Side-chain replacements in a nanobody against a NETI motif-containing protein

This site on a NETI motif-containing protein poses a mixed chemical problem: a binder has to cover exposed hydrophobic side chains while accommodating both an acidic loop and strands bearing arginines. The structures and binding outcomes described here are all computed predictions, not measurements.

Target sequence: MSKKNKGKNQGDKLLKKRFTVGDEETLDQCLDRMKREGYTPIRRTEQPIFRETANGPECIGRQCVLEGKLILSKGEQ

Starting nanobody: QVQLQESGGGLVQPGGSLRLSCAASGFTLLYFYMYWVRQAPEKGLEWVSTISPFGGRTYYKDSVKGRFTVSRDNAKNTLYLQMNSLKPEDAAQYYCAREDLGSHGRYYIAYRGQGTQVTVSS

Computed backbone of the complex, before any changes:
Amino acid sequence: MSKKNKGKNQGDKLLKKRFTVGDEETLDQCLDRMKREGYTPIRRTEQPIFRETANGPECIGRQCVLEGKLILSKGEQ
Amino acid sequence: QVQLQESGGGLVQPGGSLRLSCAASGFTLLYFYMYWVRQAPEKGLEWVSTISPFGGRTYYKDSVKGRFTVSRDNAKNTLYLQMNSLKPEDAAQYYCAREDLGSHGRYYIAYRGQGTQVTVSS
């Protein structure tokens, strides 16, 4: 009868989640949103943004993506 | 509020060393690109060094490579610049600075402290 998933249900929250800094959002605001959702940042990357042109895709900027790690409370896994 | 406060400047002889500090408050240093820049009377504002978020990759202006080392202490939320083998051309007001990343992915320096003066003379 013993189960090794004590305290774990649920959530349905991912242990790691990517947060993209939105079009109308600053990095500070994205960090606040991560904290509200229970994630702490562990990695940051910059991804190019492309636009189709007559000469093919052109890079028009970069998008900041933060990887967050779920903050676990006692008894969760 | 984002605040940066530099310290550690002073008068030193050529070939000497100084360690600059930048205490940050209102944000977590680890999550942002951080910069050292300097301003000398004749040259305007000049980039010196960068440290990246998390992994802490470092980048240096060619003229300071091998002499300057940028680092940070995450527990103290403090950025450092170790300056060795100082030359007269290194004399300047030194600032630490934080990036700001706007909603369209535009990257620019938005915050800096009051600066700390480095003077190199024999």

Numbering is sequential along each chain, not by an antibody scheme. Each variant is made from, and compared with, the incumbent, meaning the best design so far.

The first variant is R98H+E99Q+S103R, all in CDR3. Binder Arg98 and Glu99 form salt bridges with target Asp28 and Arg44, while binder Ser103 touches target Asp23 and Glu24, hydrogen bonding to the former's backbone. Introduced together, the replacements are predicted to impair binding. No reliable pose emerges, but removing two complementary charges is a plausible cause.

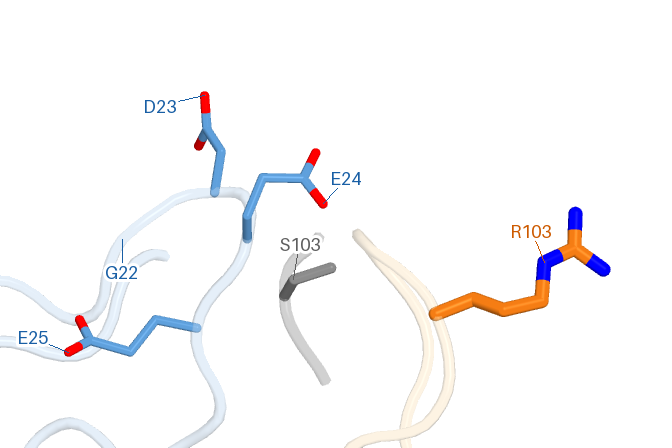
S103R overlaid on the incumbent's pose, with the old side chain gray, the new one orange and target Gly22 to Glu25 blue. Only one of the repeated predictions is pictured each time, with dashes for its possible hydrogen bonds; the text follows the consensus of the predictions, so the two can differ.

F54M+L101E+S103H changes Ser103 again, along with CDR2's Phe54, which lies against target Pro41 to Arg44, and CDR3's Leu101, which touches target Leu27 and Cys64. The predicted outcome is a decline. The binder cannot be placed confidently; a carboxylate facing hydrophobic residues is one suspect among three.

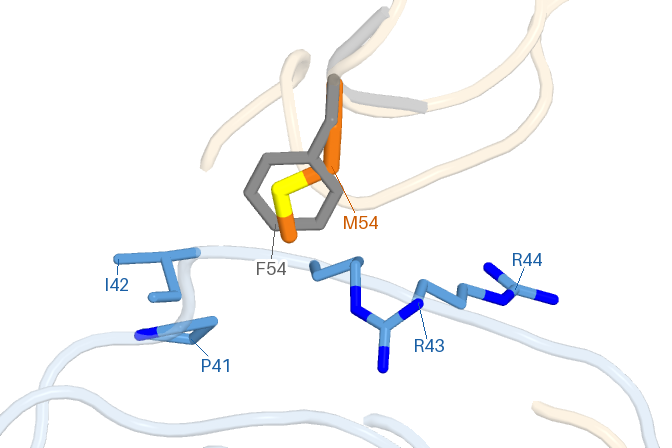
F54M overlaid on the incumbent's pose, beside target Pro41 to Arg44.

P53Q+F54D+E99Q replaces three binder residues that all contact target Arg44. The computed verdict is probable impairment. There is no dependable pose, but an aspartate offered to that arginine apparently cannot make up for the ring, proline and glutamate removed.

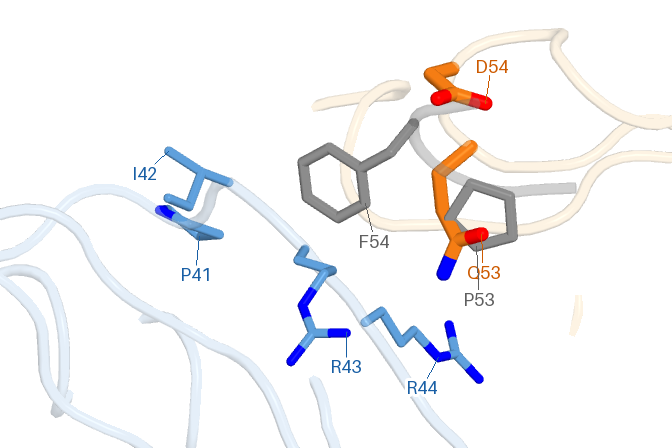
F54D and P53Q overlaid on the incumbent's pose, with target Pro41 to Arg44.

F54V changes only the ring covering target Pro41 to Arg44. Of the two designs, the better predicted binder is the incumbent. The variant's placement is uncertain, though valine may simply be too short to span this strand.

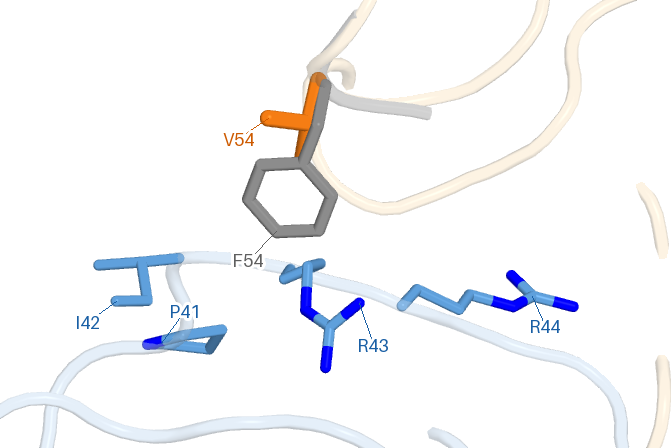
F54V overlaid on the incumbent's pose, against target Pro41 to Arg44.

F54I exchanges the same ring for a larger aliphatic side chain than valine. Put simply, the binder is expected to stick less tightly. Again no pose is trustworthy. Together, these single replacements suggest that hydrophobicity alone is insufficient and that the strand suits a broad, flat ring.

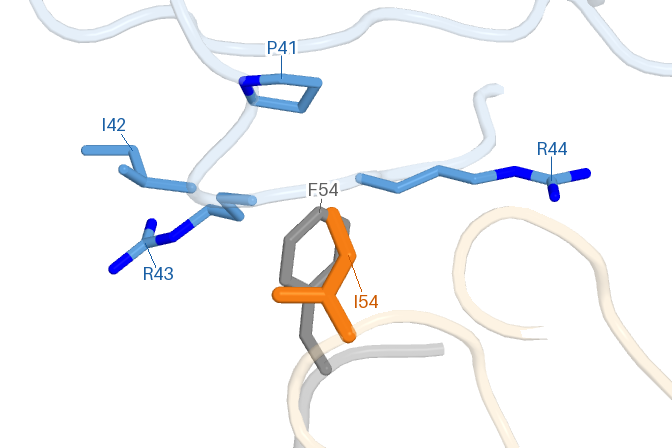
F54I beside target Pro41 to Arg44.

G105S adds a side chain at a CDR3 position with no consistent target contact. In this binder, it has essentially no effect on predicted binding. The serine hydrogen bonds to the backbone of target Arg62, and binder Phe32 gains contact with target Asp28. The new bond may only repay the cost of displacing water, and the replacement is not kept.

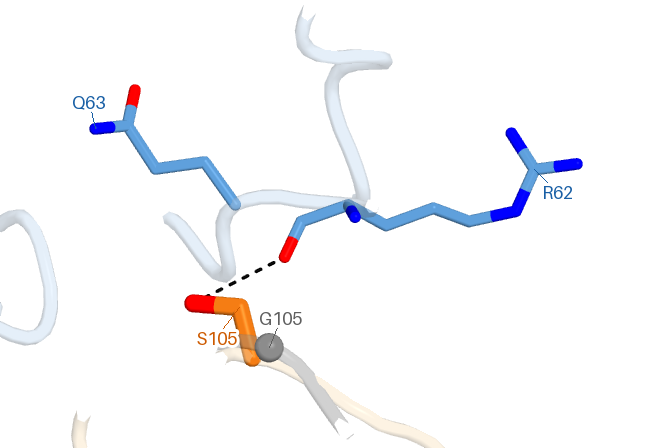
G105S with target Arg62 and Gln63.

P53L+G105K+Y107D alters that glycine, binder Pro53, which rests on target Arg44, and binder Tyr107, which grazes target Arg44 and Arg62. The modelled result is a decline. Without a credible pose the cause stays open, although losing proline's rigidity could disturb the neighbouring Phe54.

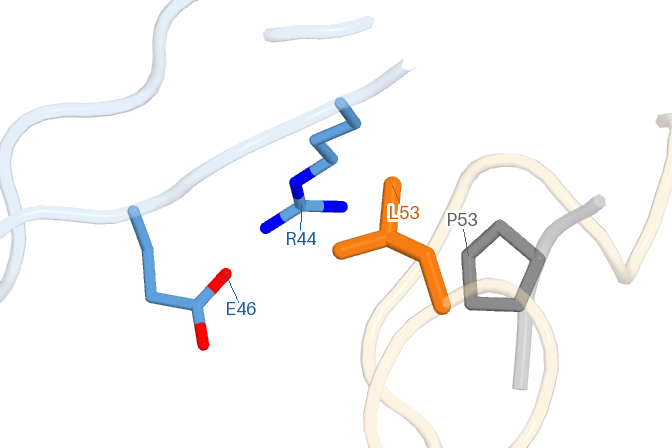
P53L with target Arg44 and Glu46.

Y31F+F32L+L101I concerns the hydrophobic patch. CDR1's Tyr31 touches target Leu31 and Pro41 and makes a backbone hydrogen bond to target Arg44. Binder Phe32 covers target Leu27 and Leu31, and binder Leu101 also meets Leu27. The prediction is probable impairment. No convincing pose results; since all three remain hydrophobic, shape may matter here.

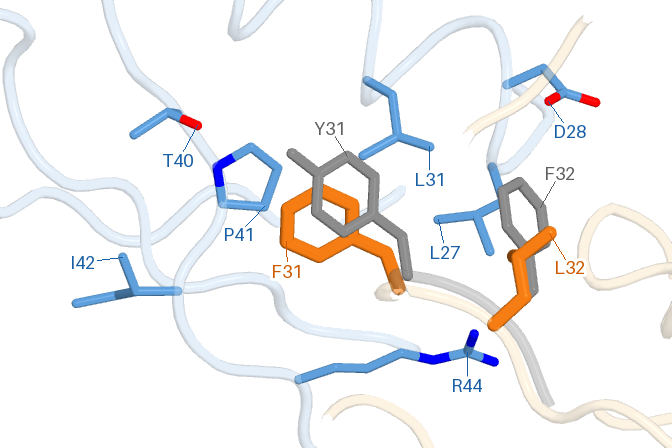
Y31F and F32L overlaid on the incumbent's pose, with target residues including Leu27, Leu31 and Pro41.

In S52E+G102R+S103G, binder Ser52 has no steady partner, Gly102 brushes target Glu25, and Ser103 sits against target Asp23 and Glu24. Between incumbent and variant, the better predicted binder is the variant, by a wide margin. Arg102 now lies against target Thr26, Gly103 makes a backbone-to-backbone hydrogen bond with target Glu25, and Glu52 makes no lasting contact. Binder Phe32, Leu101 and His104 gain contacts with target Asp28, Val21 and Asp23, respectively. Glycine may let CDR3 settle against the acidic loop while arginine complements its charge, but no replacement is isolated. All three are carried forward.

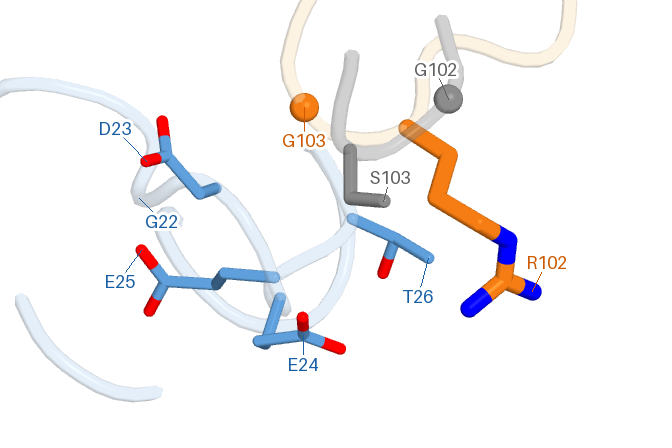
S103G and G102R along target Gly22 to Thr26.

E99W replaces the glutamate paired with target Arg44. In short, the binder is predicted to stick far less tightly. It has no reliable pose, probably because a bulky neutral ring cannot pair with arginine's charge and may crowd the interface.

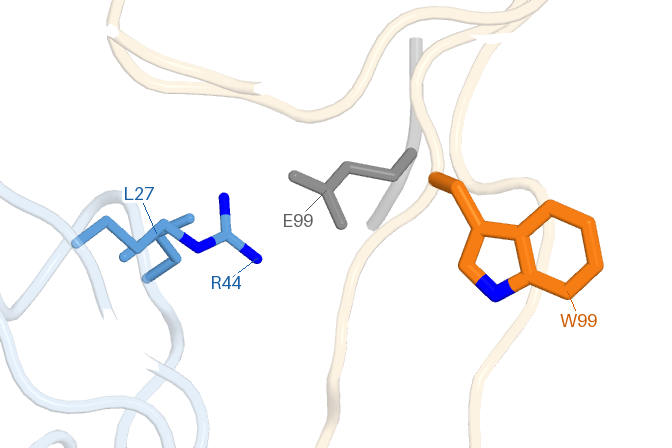
E99W with target Leu27 and Arg44.

G55E changes a CDR2 glycine that has no stable contact with the target. Once introduced, it improves predicted binding, and it joins the incumbent. The glutamate finds no steady partner either, so the contacts do not explain the gain.

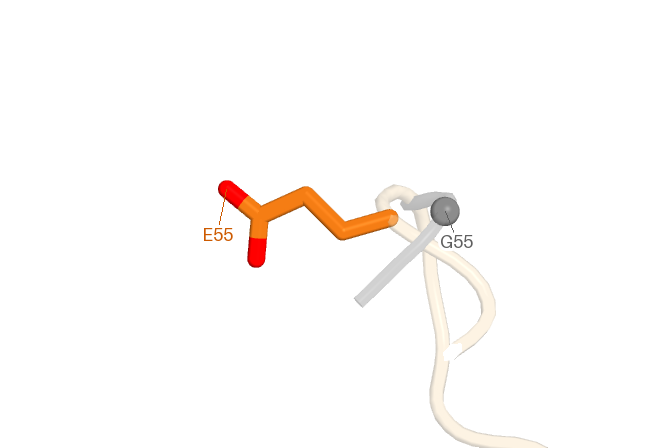
G55E, with no target residue close enough to draw.

Y33G removes a CDR1 ring that leans on target Arg44. The computed outcome is a decline. Glycine only skims the arginine, suggesting that the tyrosine helps hold that long side chain in place.

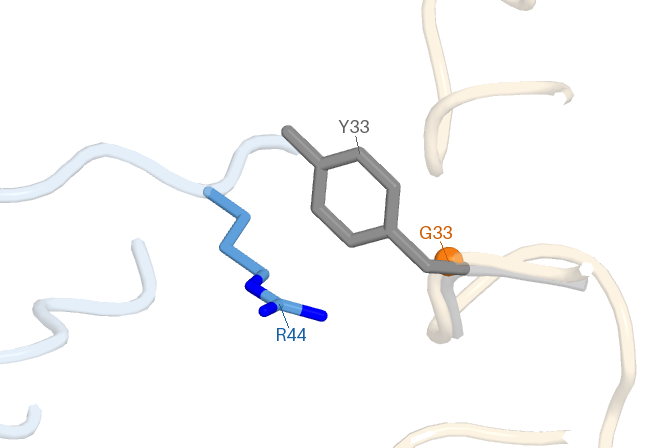
Y33G beside target Arg44.

F54M+E99A+H104F replaces the strand-covering ring, the partner of target Arg44, and binder His104, which hydrogen bonds to target Asp23 and touches Ile49 and Gln63. The forecast is probable impairment, and a large one. No pose is dependable, but the result fits the earlier losses from single replacements at binder positions 54 and 99.

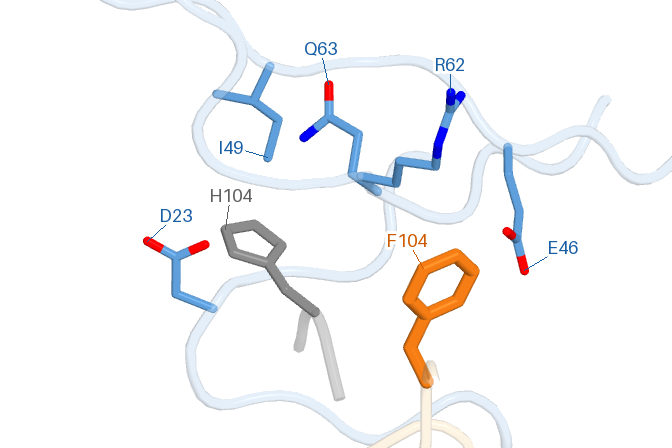
H104F overlaid on the incumbent's pose, with target residues including Asp23, Ile49 and Gln63.

R57T+G105R+Y107E changes one CDR2 and two CDR3 residues, none in steady contact with the target in this incumbent. Of the pair, the variant is the better predicted binder, and all three replacements stay. The new side chains also lack steady contacts. Altered loop shape or charge distribution could contribute, but that is conjecture.

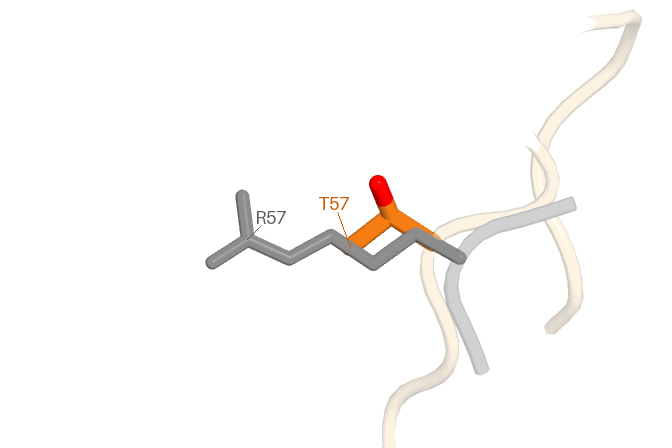
R57T, with no target residue near enough to show.

Y31I+F32I+G103H replaces both rings on target Leu31 and the glycine bonded to target Glu25. Put plainly, the binder is expected to hold much less tightly. Its position is unresolved; poorer hydrophobic coverage, a less accommodating CDR3 backbone, or both could be responsible.

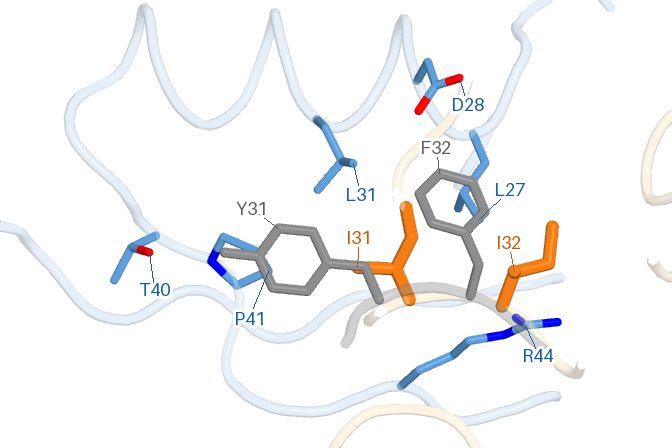
Y31I and F32I with target residues including Leu27, Leu31 and Pro41.

Y31F+E99K+G103N alters the tyrosine on target Leu31 and Pro41, plus the partners of target Arg44 and Glu25. Introduced into the incumbent, it greatly impairs predicted binding. Phe31 keeps the tyrosine's contacts, but Lys99 has no steady partner, and Asn103 trades the backbone bond for contact with target Asp23 and Glu24. Binder Leu101 loses a backbone hydrogen bond to target Leu27, and binder Phe32 leaves target Asp28. This points toward the charge reversal or lost glycine more than the missing hydroxyl.

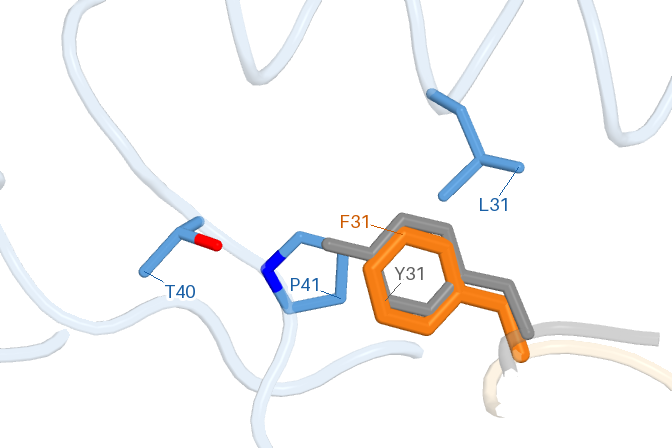
Y31F with target Leu31, Thr40 and Pro41.

H104R replaces a histidine that now rests against target Ile49 and Arg62. The predicted outcome is no real change, so histidine stays. Arginine keeps the Ile49 contact and forms a salt bridge with target Asp23, whose benefit may be offset by desolvating and ordering a flexible side chain.

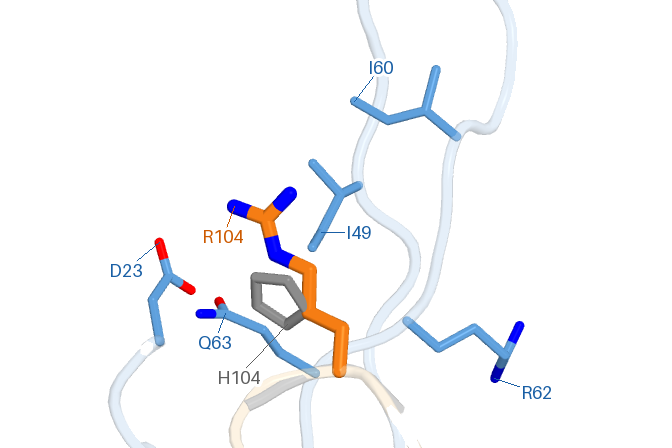
H104R with target residues including Asp23, Ile49 and Arg62.

E99D+R102G+E107P changes the glutamate paired with target Arg44, the arginine on target Thr26, and a glutamate without steady contacts. The better predicted binder is the incumbent, by far. Asp99 retains the salt bridge, Pro107 meets target Arg62, and Gly102 only grazes target Glu25 and Thr26. Binder Leu101 gains target Glu46 but loses both its packing and its backbone bond with Leu27, while binder Phe32 loses target Asp28. CDR3 seems to have shifted, though no single replacement can be blamed.

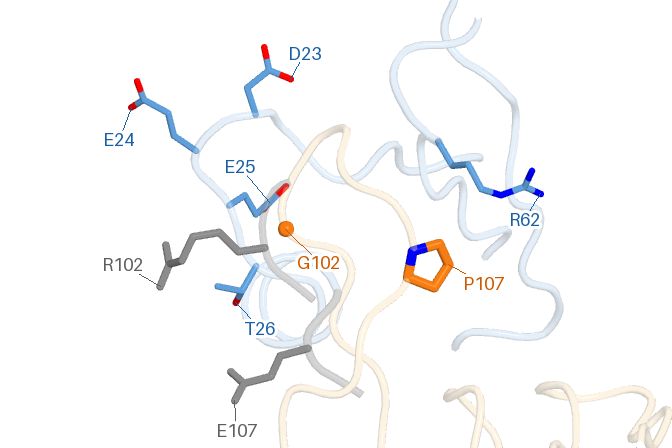
R102G and E107P with target Asp23 to Thr26 and Arg62.

The best design overall carries S52E+G55E+R57T+G102R+S103G+G105R+Y107E. It is predicted to bind far better than the start, with moderate confidence in its modelled interface.

Final sequence: QVQLQESGGGLVQPGGSLRLSCAASGFTLLYFYMYWVRQAPEKGLEWVSTIEPFEGTTYYKDSVKGRFTVSRDNAKNTLYLQMNSLKPEDAAQYYCAREDLRGHRREYIAYRGQGTQVTVSS

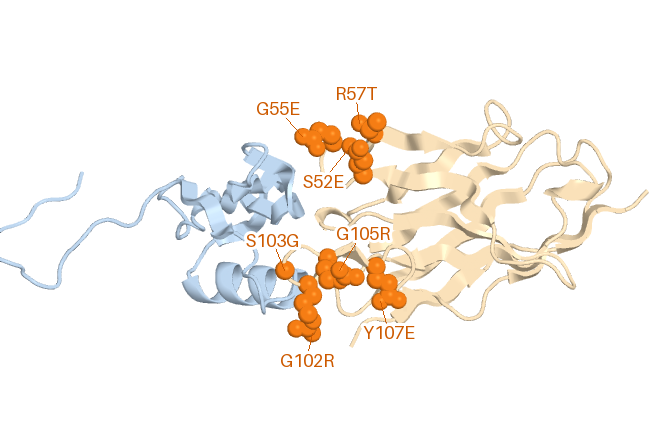
The final complex, with the target pale blue, the binder pale orange and side chains that differ from the start as orange spheres.

For this target, the predictions favor aromatic rings at binder positions 31 and 32 over the target's Leu27, Leu31 and Pro41 patch, and phenylalanine at 54 along the adjoining strand. They favor surrounding target Arg44 with binder Tyr33, Pro53 and Glu99, and pairing binder Arg98 with target Asp28. Single replacements support Tyr33, Phe54 and Glu99; the case for the others rests on contacts and combined changes.

In CDR3, the favored arrangement is Leu101, Arg102 and Gly103: a hydrophobic anchor, a positive side chain and a flexible residue, with backbone bonds to target Leu27 and Glu25. The predictions also favor some changes outside the direct contacts, notably G55E. They argue against branched aliphatic residues at binder position 54, stripping the ring from 33, removing the negative charge at 99, and assuming that an extra hydrogen bond or salt bridge must help.